# Fitting a minibinder to a NIPSNAP domain

A lone tryptophan sits on a strand of the target, a NIPSNAP domain-containing protein from Chloroflexota. Its broad ring belongs to a site built from strands and helices, where oily side chains mix with polar and charged groups.

Target sequence: MKYALRNTWVCQRGKSPEAMTGFKAVAENYRNMGVVTRLYVDISGDMDVIVMELEIDSLDGYFKDHRAFYAGMDDATKGLIDGLNENTSSGKRVLYEIIEL

Starting minibinder, 76 residues: SKLNFDLDYDPDDANVWFLDPDDDGIFFQILADHINKNISSPGLRKKLRREAVELMEKIPDYEEVFALVVRLVREA

The two are predicted to dock like this:
Amino acid sequence: MKYALRNTWVCQRGKSPEAMTGFKAVAENYRNMGVVTRLYVDISGDMDVIVMELEIDSLDGYFKDHRAFYAGMDDATKGLIDGLNENTSSGKRVLYEIIEL
Amino acid sequence: SKLNFDLDYDPDDANVWFLDPDDDGIFFQILADHINKNISSPGLRKKLRREAVELMEKIPDYEEVFALVVRLVREA
């Protein structure tokens, strides 16, 4: 069964460029591990909203490896991730089942 | 409980989830969000979040835990 994990963040006013730099670094690390990863910027709905969506083949594969994923990043990338809490004001995670057509 | 999650977690106000180094914390947030979105009683929400943690501690299979929690919410 395949899943999409959609992470939605509201950026602090004026911090969207800094937040996007951090999200790009995180997304690149996921893609280097073979995880299909997409970034979206909301252009018509809410201002300062960035979405990162991951395709997950199994929940066990993702959640068992998430700590290894974070620990395996270089210090520069970890620094950008740490800064994301300073550059965002809220977030949510939603898990979707992908229905094959 | 061996897992120490914030059972008072409010999914509409949680922006610190990025930096939780405990991978089970992210999974708990997903379960808690499902409970809180579909259950209106604050007391029942807290009871079900506690039951979700108990399931996470007993069952190593993440898909099984997720399916069980979804069923608990549906039957509540």

All structures and outcomes here are computed, and none has been measured in the laboratory.

At the start, a binder loop sets F18 against target W9, F23 and L84. The binder's first helix lays I26 and F27 on target F63, while Y62 and E63 of its third helix meet target L59. Every swap is in the binder, and each candidate is made from the best design so far and compared with it.

## The target's strands and the binder's approach

How does W17K stack up against the starting design on predicted binding? It comes out ahead. The binder's loop tryptophan only grazes target R93, whereas lysine rests against target N85 and makes a backbone hydrogen bond to R93. Neighbouring binder F18 also reaches target V26 and M52, although the third helix loses some packing. A slimmer, flexible side chain may let the loop settle more closely. W17K is carried forward.

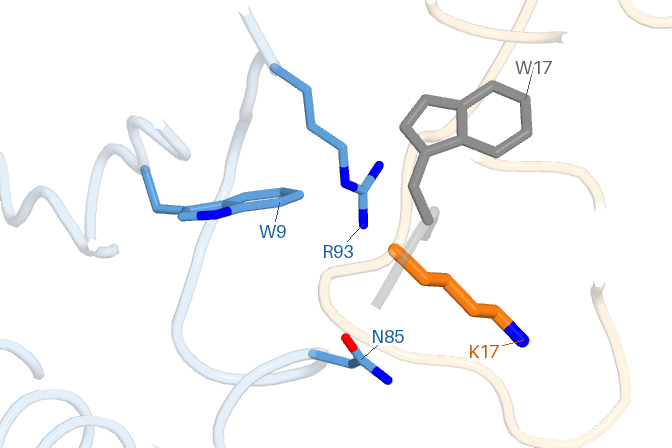
W17K, with the old side chain in gray, the new one in orange and target W9, N85 and R93 in blue. Throughout, dashed lines are the polar contacts of just the one model drawn; the text goes by what most predictions agree on, which may be fewer bonds.

Would N4E/I30Y count as an affinity-maturing change? No, it erodes predicted affinity. Binder loop position 4 loses its faint contact with target R67. In the first helix, tyrosine keeps isoleucine's contacts with target F63 and R93, adds L5, V94 and L95, and hydrogen-bonds to N7. However, binder F18 and D23 lose backbone hydrogen bonds to target R93 and H66, respectively. The larger ring may gain its contacts at the expense of others, though neither swap is tested alone.

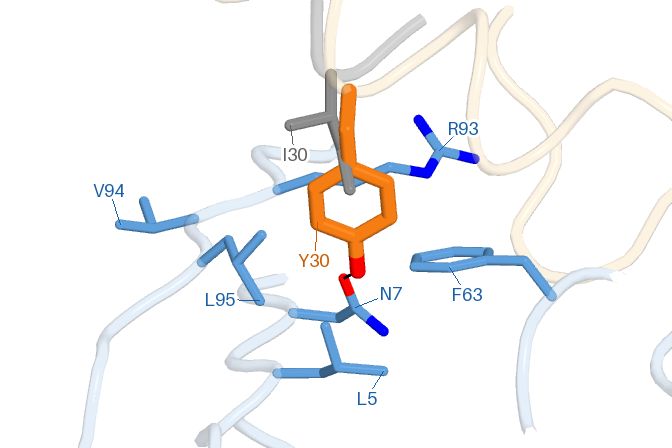
I30Y among target L5, N7, F63, R93, V94 and L95.

## The patch around target W9 and the helix end at target L59

Is F18V/E63D a poorer binder than the best design so far? No, it is predicted to be a better one. Valine keeps the loop on target W9, F23 and L84 and adds T88, giving up V26, M52 and a backbone hydrogen bond to R93.

In the third helix, aspartate leaves target Y3, lies against S58 and L59, and hydrogen-bonds to the backbone of L59 and D60. Backbone NH groups at the start of a helix are natural partners for a short carboxylate, which may outweigh the like charge of target D60. Neither swap can take sole credit, and both are carried forward with W17K.

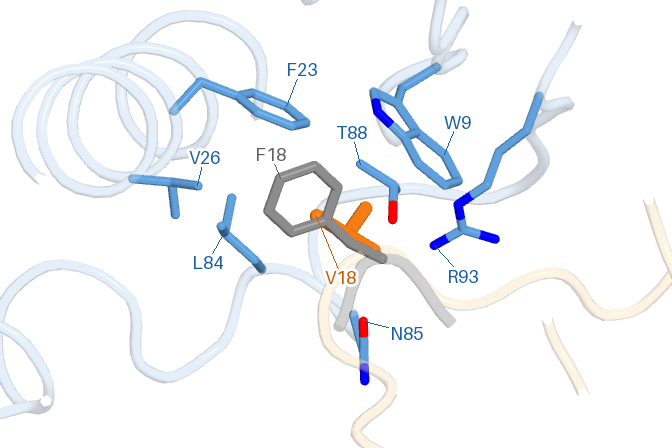
F18V beside target W9, F23, V26, L84, N85, T88 and R93.

Would D23L/D63E be a step backward? Yes, modelled binding worsens greatly. In the first helix, leucine touches target F63, H66 and R67 but cannot reproduce aspartate's hydrogen bond to H66 or salt bridge to R67. The longer glutamate at binder position 63 regains target Y3 and loses the bond to the D60 backbone. Two polar attachments are disturbed, and either could contribute.

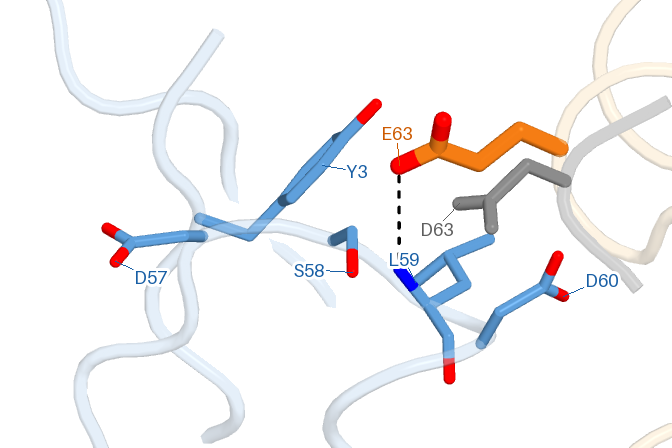
D63E with target Y3, D57, S58, L59 and D60.

Where does V18I/D63N stand against the best design so far? Far behind it in predicted binding. Isoleucine touches the same side chains as valine, but its backbone hydrogen bond moves from target N85 to R93. Asparagine keeps only the bond to the backbone of target L59. Removing the like charge near target D60 is thus not enough to offset whatever this pair costs.

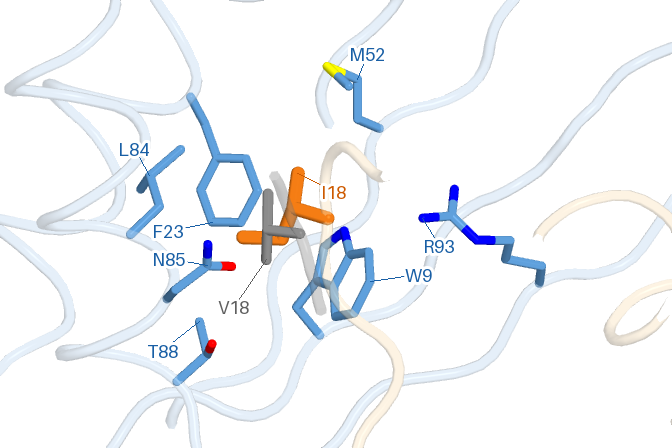
V18I surrounded by target W9, F23, M52, L84, N85, T88 and R93.

Is V18I/D20E expected to mature affinity? No, computed affinity falls sharply. Here isoleucine makes no lasting contact with the target. At binder loop position 20, backbone hydrogen bonds to target H66 and Y70 give way to bonds from the glutamate side chain. Binder L19 loses its bond to target N85 and binder P21 leaves target Y70, suggesting that the loop has come partly unseated.

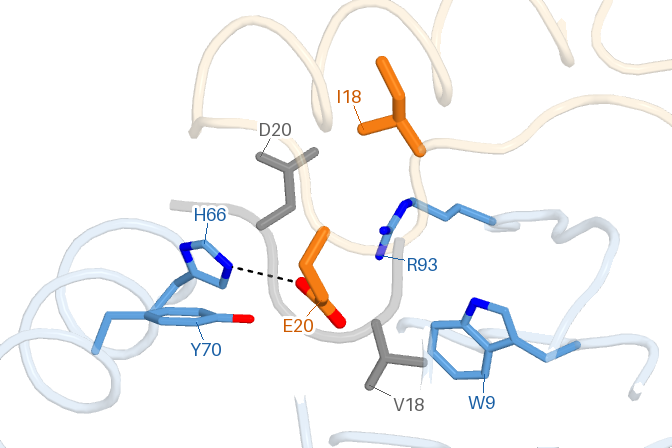
V18I/D20E near target W9, H66, Y70 and R93, with the old binder laid onto the new pose.

Does V18S/D23K make a poorer binder? Yes, a far poorer one in the prediction. The small, polar serine loses the hydrophobic patch around target W9. Lysine replaces the partner of target R67 with a like charge and only brushes F63 and H66. The binder shifts, and its K17 and L19 lose their backbone hydrogen bonds to the target. Both swaps plausibly play a part.

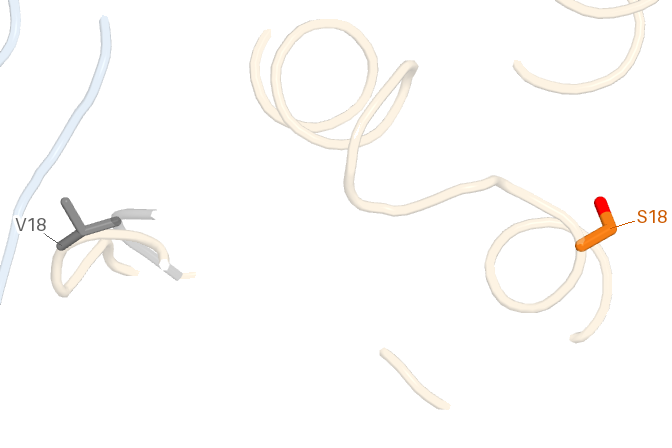
V18S with the old binder laid onto the new pose and no target residue close enough to draw.

## The face around target F63 and its flanks

Would D23V/F27H set this binder back? Yes, predicted binding worsens. Valine lies against target F63, H66 and R67 without aspartate's hydrogen bond or salt bridge. One helical turn along, histidine keeps target F63 but loses L59. Binder N15 gains contacts with target S89, S90 and G91, which apparently do not make up for these losses and others in the loop.

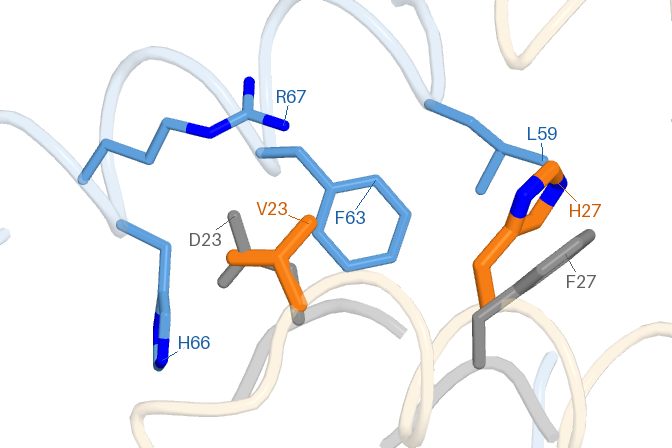
D23V/F27H facing target L59, F63, H66 and R67.

How does V18F/D61S compare with the best design so far? The two are roughly level in predicted binding. Phenylalanine reaches target V26 and M52 again but gives up T88 and the backbone bond to N85. Just before the third helix, serine replaces a like-charge encounter with target D60 by a hydrogen bond. Gains and losses may cancel, or both swaps may matter little. Neither is kept.

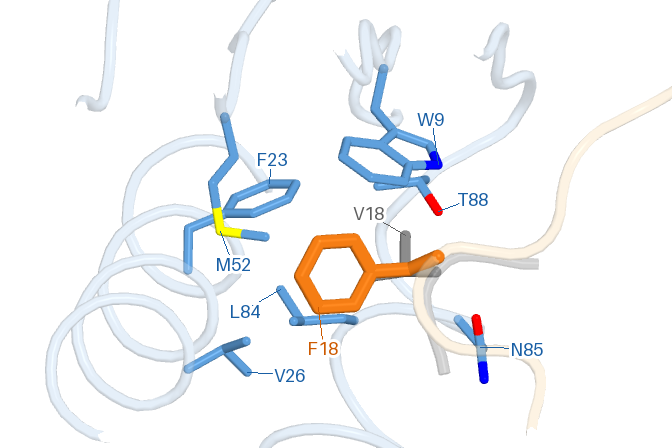
V18F with target W9, F23, V26, M52, L84, N85 and T88.

Would V18I on its own mature affinity? No, it severely erodes predicted affinity. Isoleucine retains target W9, F23 and L84 and the backbone bond to N85, losing only T88. That small difference does not explain so large a drop. Size alone is an unlikely cause, since the bulkier phenylalanine is tolerated alongside D61S, so shape may matter.

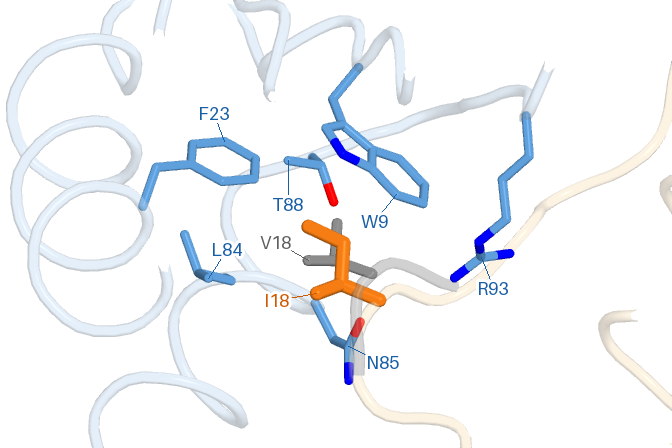
V18I next to target W9, F23, L84, N85, T88 and R93.

Is V18F/Y62K predicted to bind more weakly than the best design so far? Yes, much more weakly. This time phenylalanine keeps target W9 but lies along G91, K92 and R93, away from F23 and L84. In the third helix, lysine retains target F63 and the backbone bond to D60, but loses tyrosine's packing against L59 and D60. Binder F27 also leaves target L59, so the tyrosine ring may help organize this hydrophobic cluster.

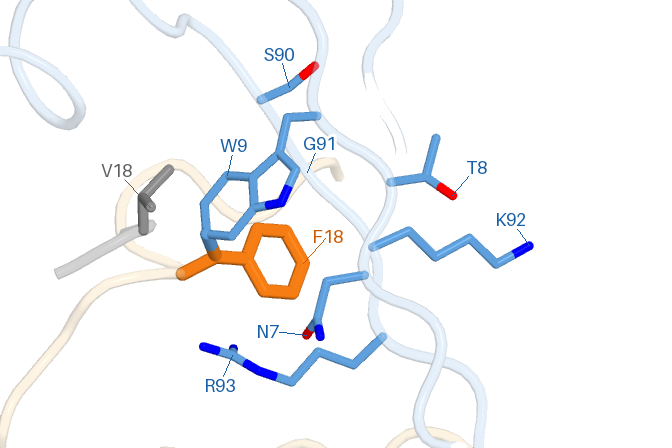
V18F alongside target N7, T8, W9, S90, G91, K92 and R93.

Would D63L be a step backward? Yes, a large one for predicted binding. No reliable placement of the binder emerges, so leucine's contacts are unknown. Its side chain cannot accept the hydrogen bonds that aspartate takes from the backbone of target L59 and D60, which supports the idea that these bonds anchor the third helix.

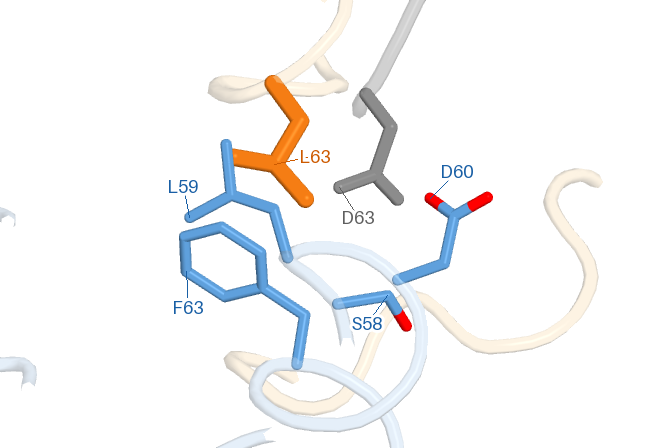
D63L laid onto the earlier design's pose, near target S58, L59, D60 and F63.

How does L19N stack up against the best design so far? Its modelled binding is about the same. In the binder loop, leucine rests on target I81 and L84. Asparagine keeps I81 and the backbone bond to N85, and trades L84 for a hydrogen bond to target Y70. The polar contact may repay the lost packing, but the swap is not carried forward.

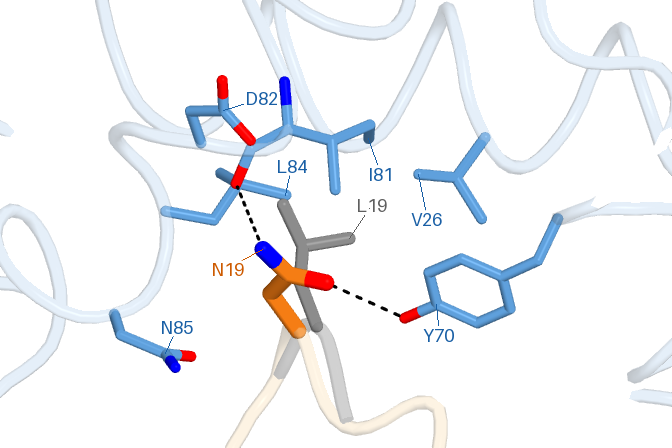
L19N among target V26, Y70, I81, D82, L84 and N85.

Does F27I qualify as affinity maturation? No, expected affinity drops steeply. Isoleucine in the first helix touches target L59 and F63, just as phenylalanine does. Elsewhere, binder K17 loses its packing with target N85, and binder Y62 with target D60. These changes hardly account for the size of the drop. A flat ring may cover this surface better than a branched side chain.

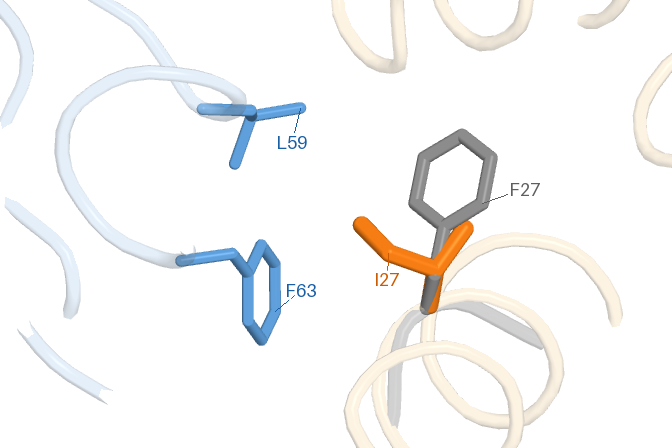
F27I opposite target L59 and F63.

## Around target H66

Is D20I/Y62K a poorer binder than the best design so far? Yes, it is predicted to be far poorer. The complex is too uncertain to assign new contacts. Isoleucine may disturb the loop shape that lets binder D20 make backbone bonds to target H66 and Y70, while lysine removes the ring that covers target L59 and F63. The two effects cannot be separated.

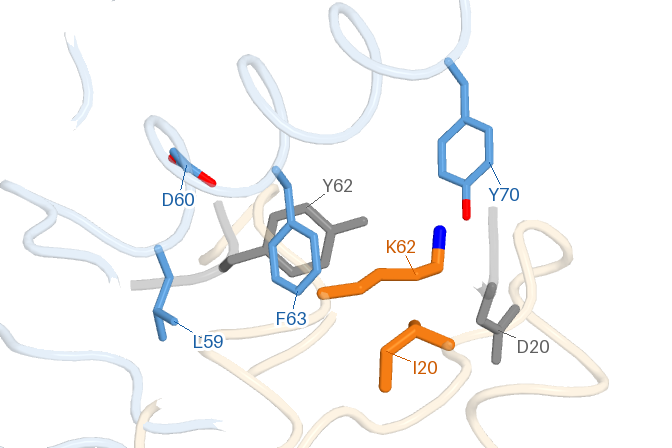
D20I/Y62K laid onto the earlier design's pose, with target L59, D60, F63 and Y70.

Would D23H move this binder backward? Yes, computed binding worsens. Histidine lies against target F63, H66 and R67 and still hydrogen-bonds to H66, but the salt bridge to R67 is gone. Because this swap comes alone, it suggests that the negative charge at binder position 23 supplies something that packing and a hydrogen bond do not.

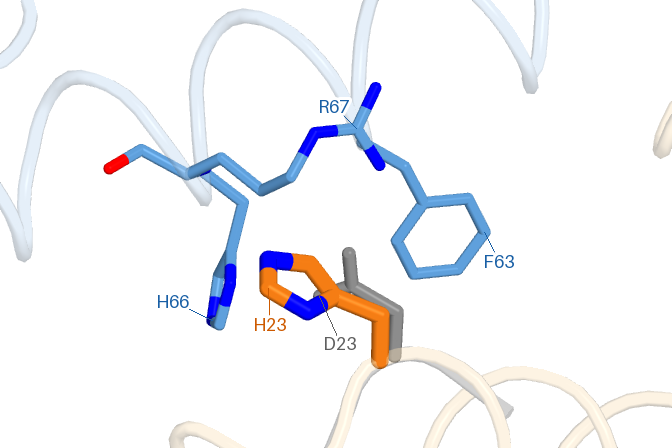
D23H beside target F63, H66 and R67.

Where does I26E/D61E rank against the best design so far? Far behind it on predicted binding. It has no dependable bound arrangement from which to read contacts. Binder I26 normally nestles against target F63, H66 and R93, and a carboxylate there may be costly to shield from water. Glutamate at binder position 61 preserves the negative charge that sat near target D60. I26E is the more drastic chemical change, but neither swap is isolated.

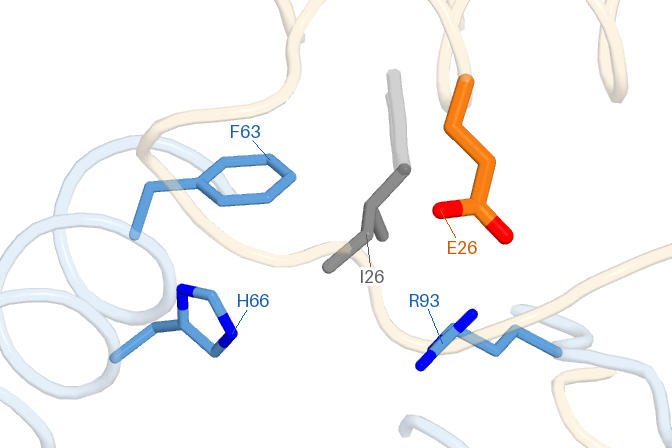
I26E laid onto the earlier design's pose, with target F63, H66 and R93.

## The whole interface

The best design overall carries W17K/F18V/E63D. Its predicted binding ranks far above that of the starting design, and its interface is modelled with confidence.

Final sequence: SKLNFDLDYDPDDANVKVLDPDDDGIFFQILADHINKNISSPGLRKKLRREAVELMEKIPDYDEVFALVVRLVREA

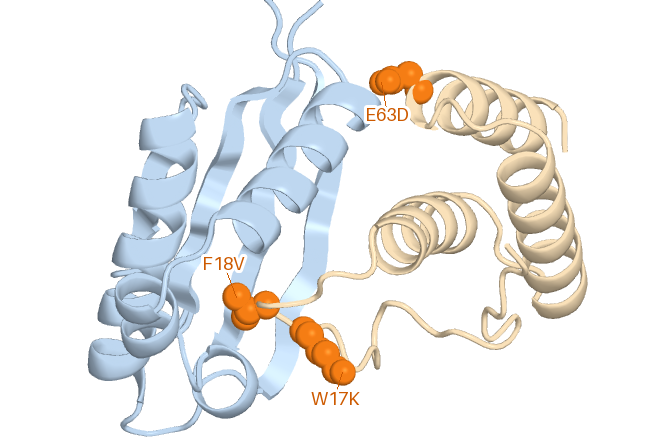
The final complex, with the target in pale blue, the binder in pale orange and the side chains changed by W17K/F18V/E63D as orange spheres.

The predictions favor a binder loop that lies close enough to make backbone hydrogen bonds to target R93, N85, H66 and Y70. Lysine serves better than tryptophan at binder position 17. Valine at 18 suits the hydrophobic patch around target W9, while phenylalanine holds level in one pairing and isoleucine fares badly even alone. Binder position 19 accepts leucine or asparagine. Binder D20 is best retained, although it is only ever replaced in pairs.

In the binder's helices, the predictions favor hydrophobic I26 and aromatic F27 and Y62 around target F63, with the most direct evidence for F27. Two binder aspartates flank this cluster: D23 pairs with target H66 and R67, and D63 meets the backbone of target L59 and D60. The changes to avoid are replacing either aspartate, putting charge into the hydrophobic cluster, and adding side-chain contacts at the cost of the loop's backbone hydrogen bonds.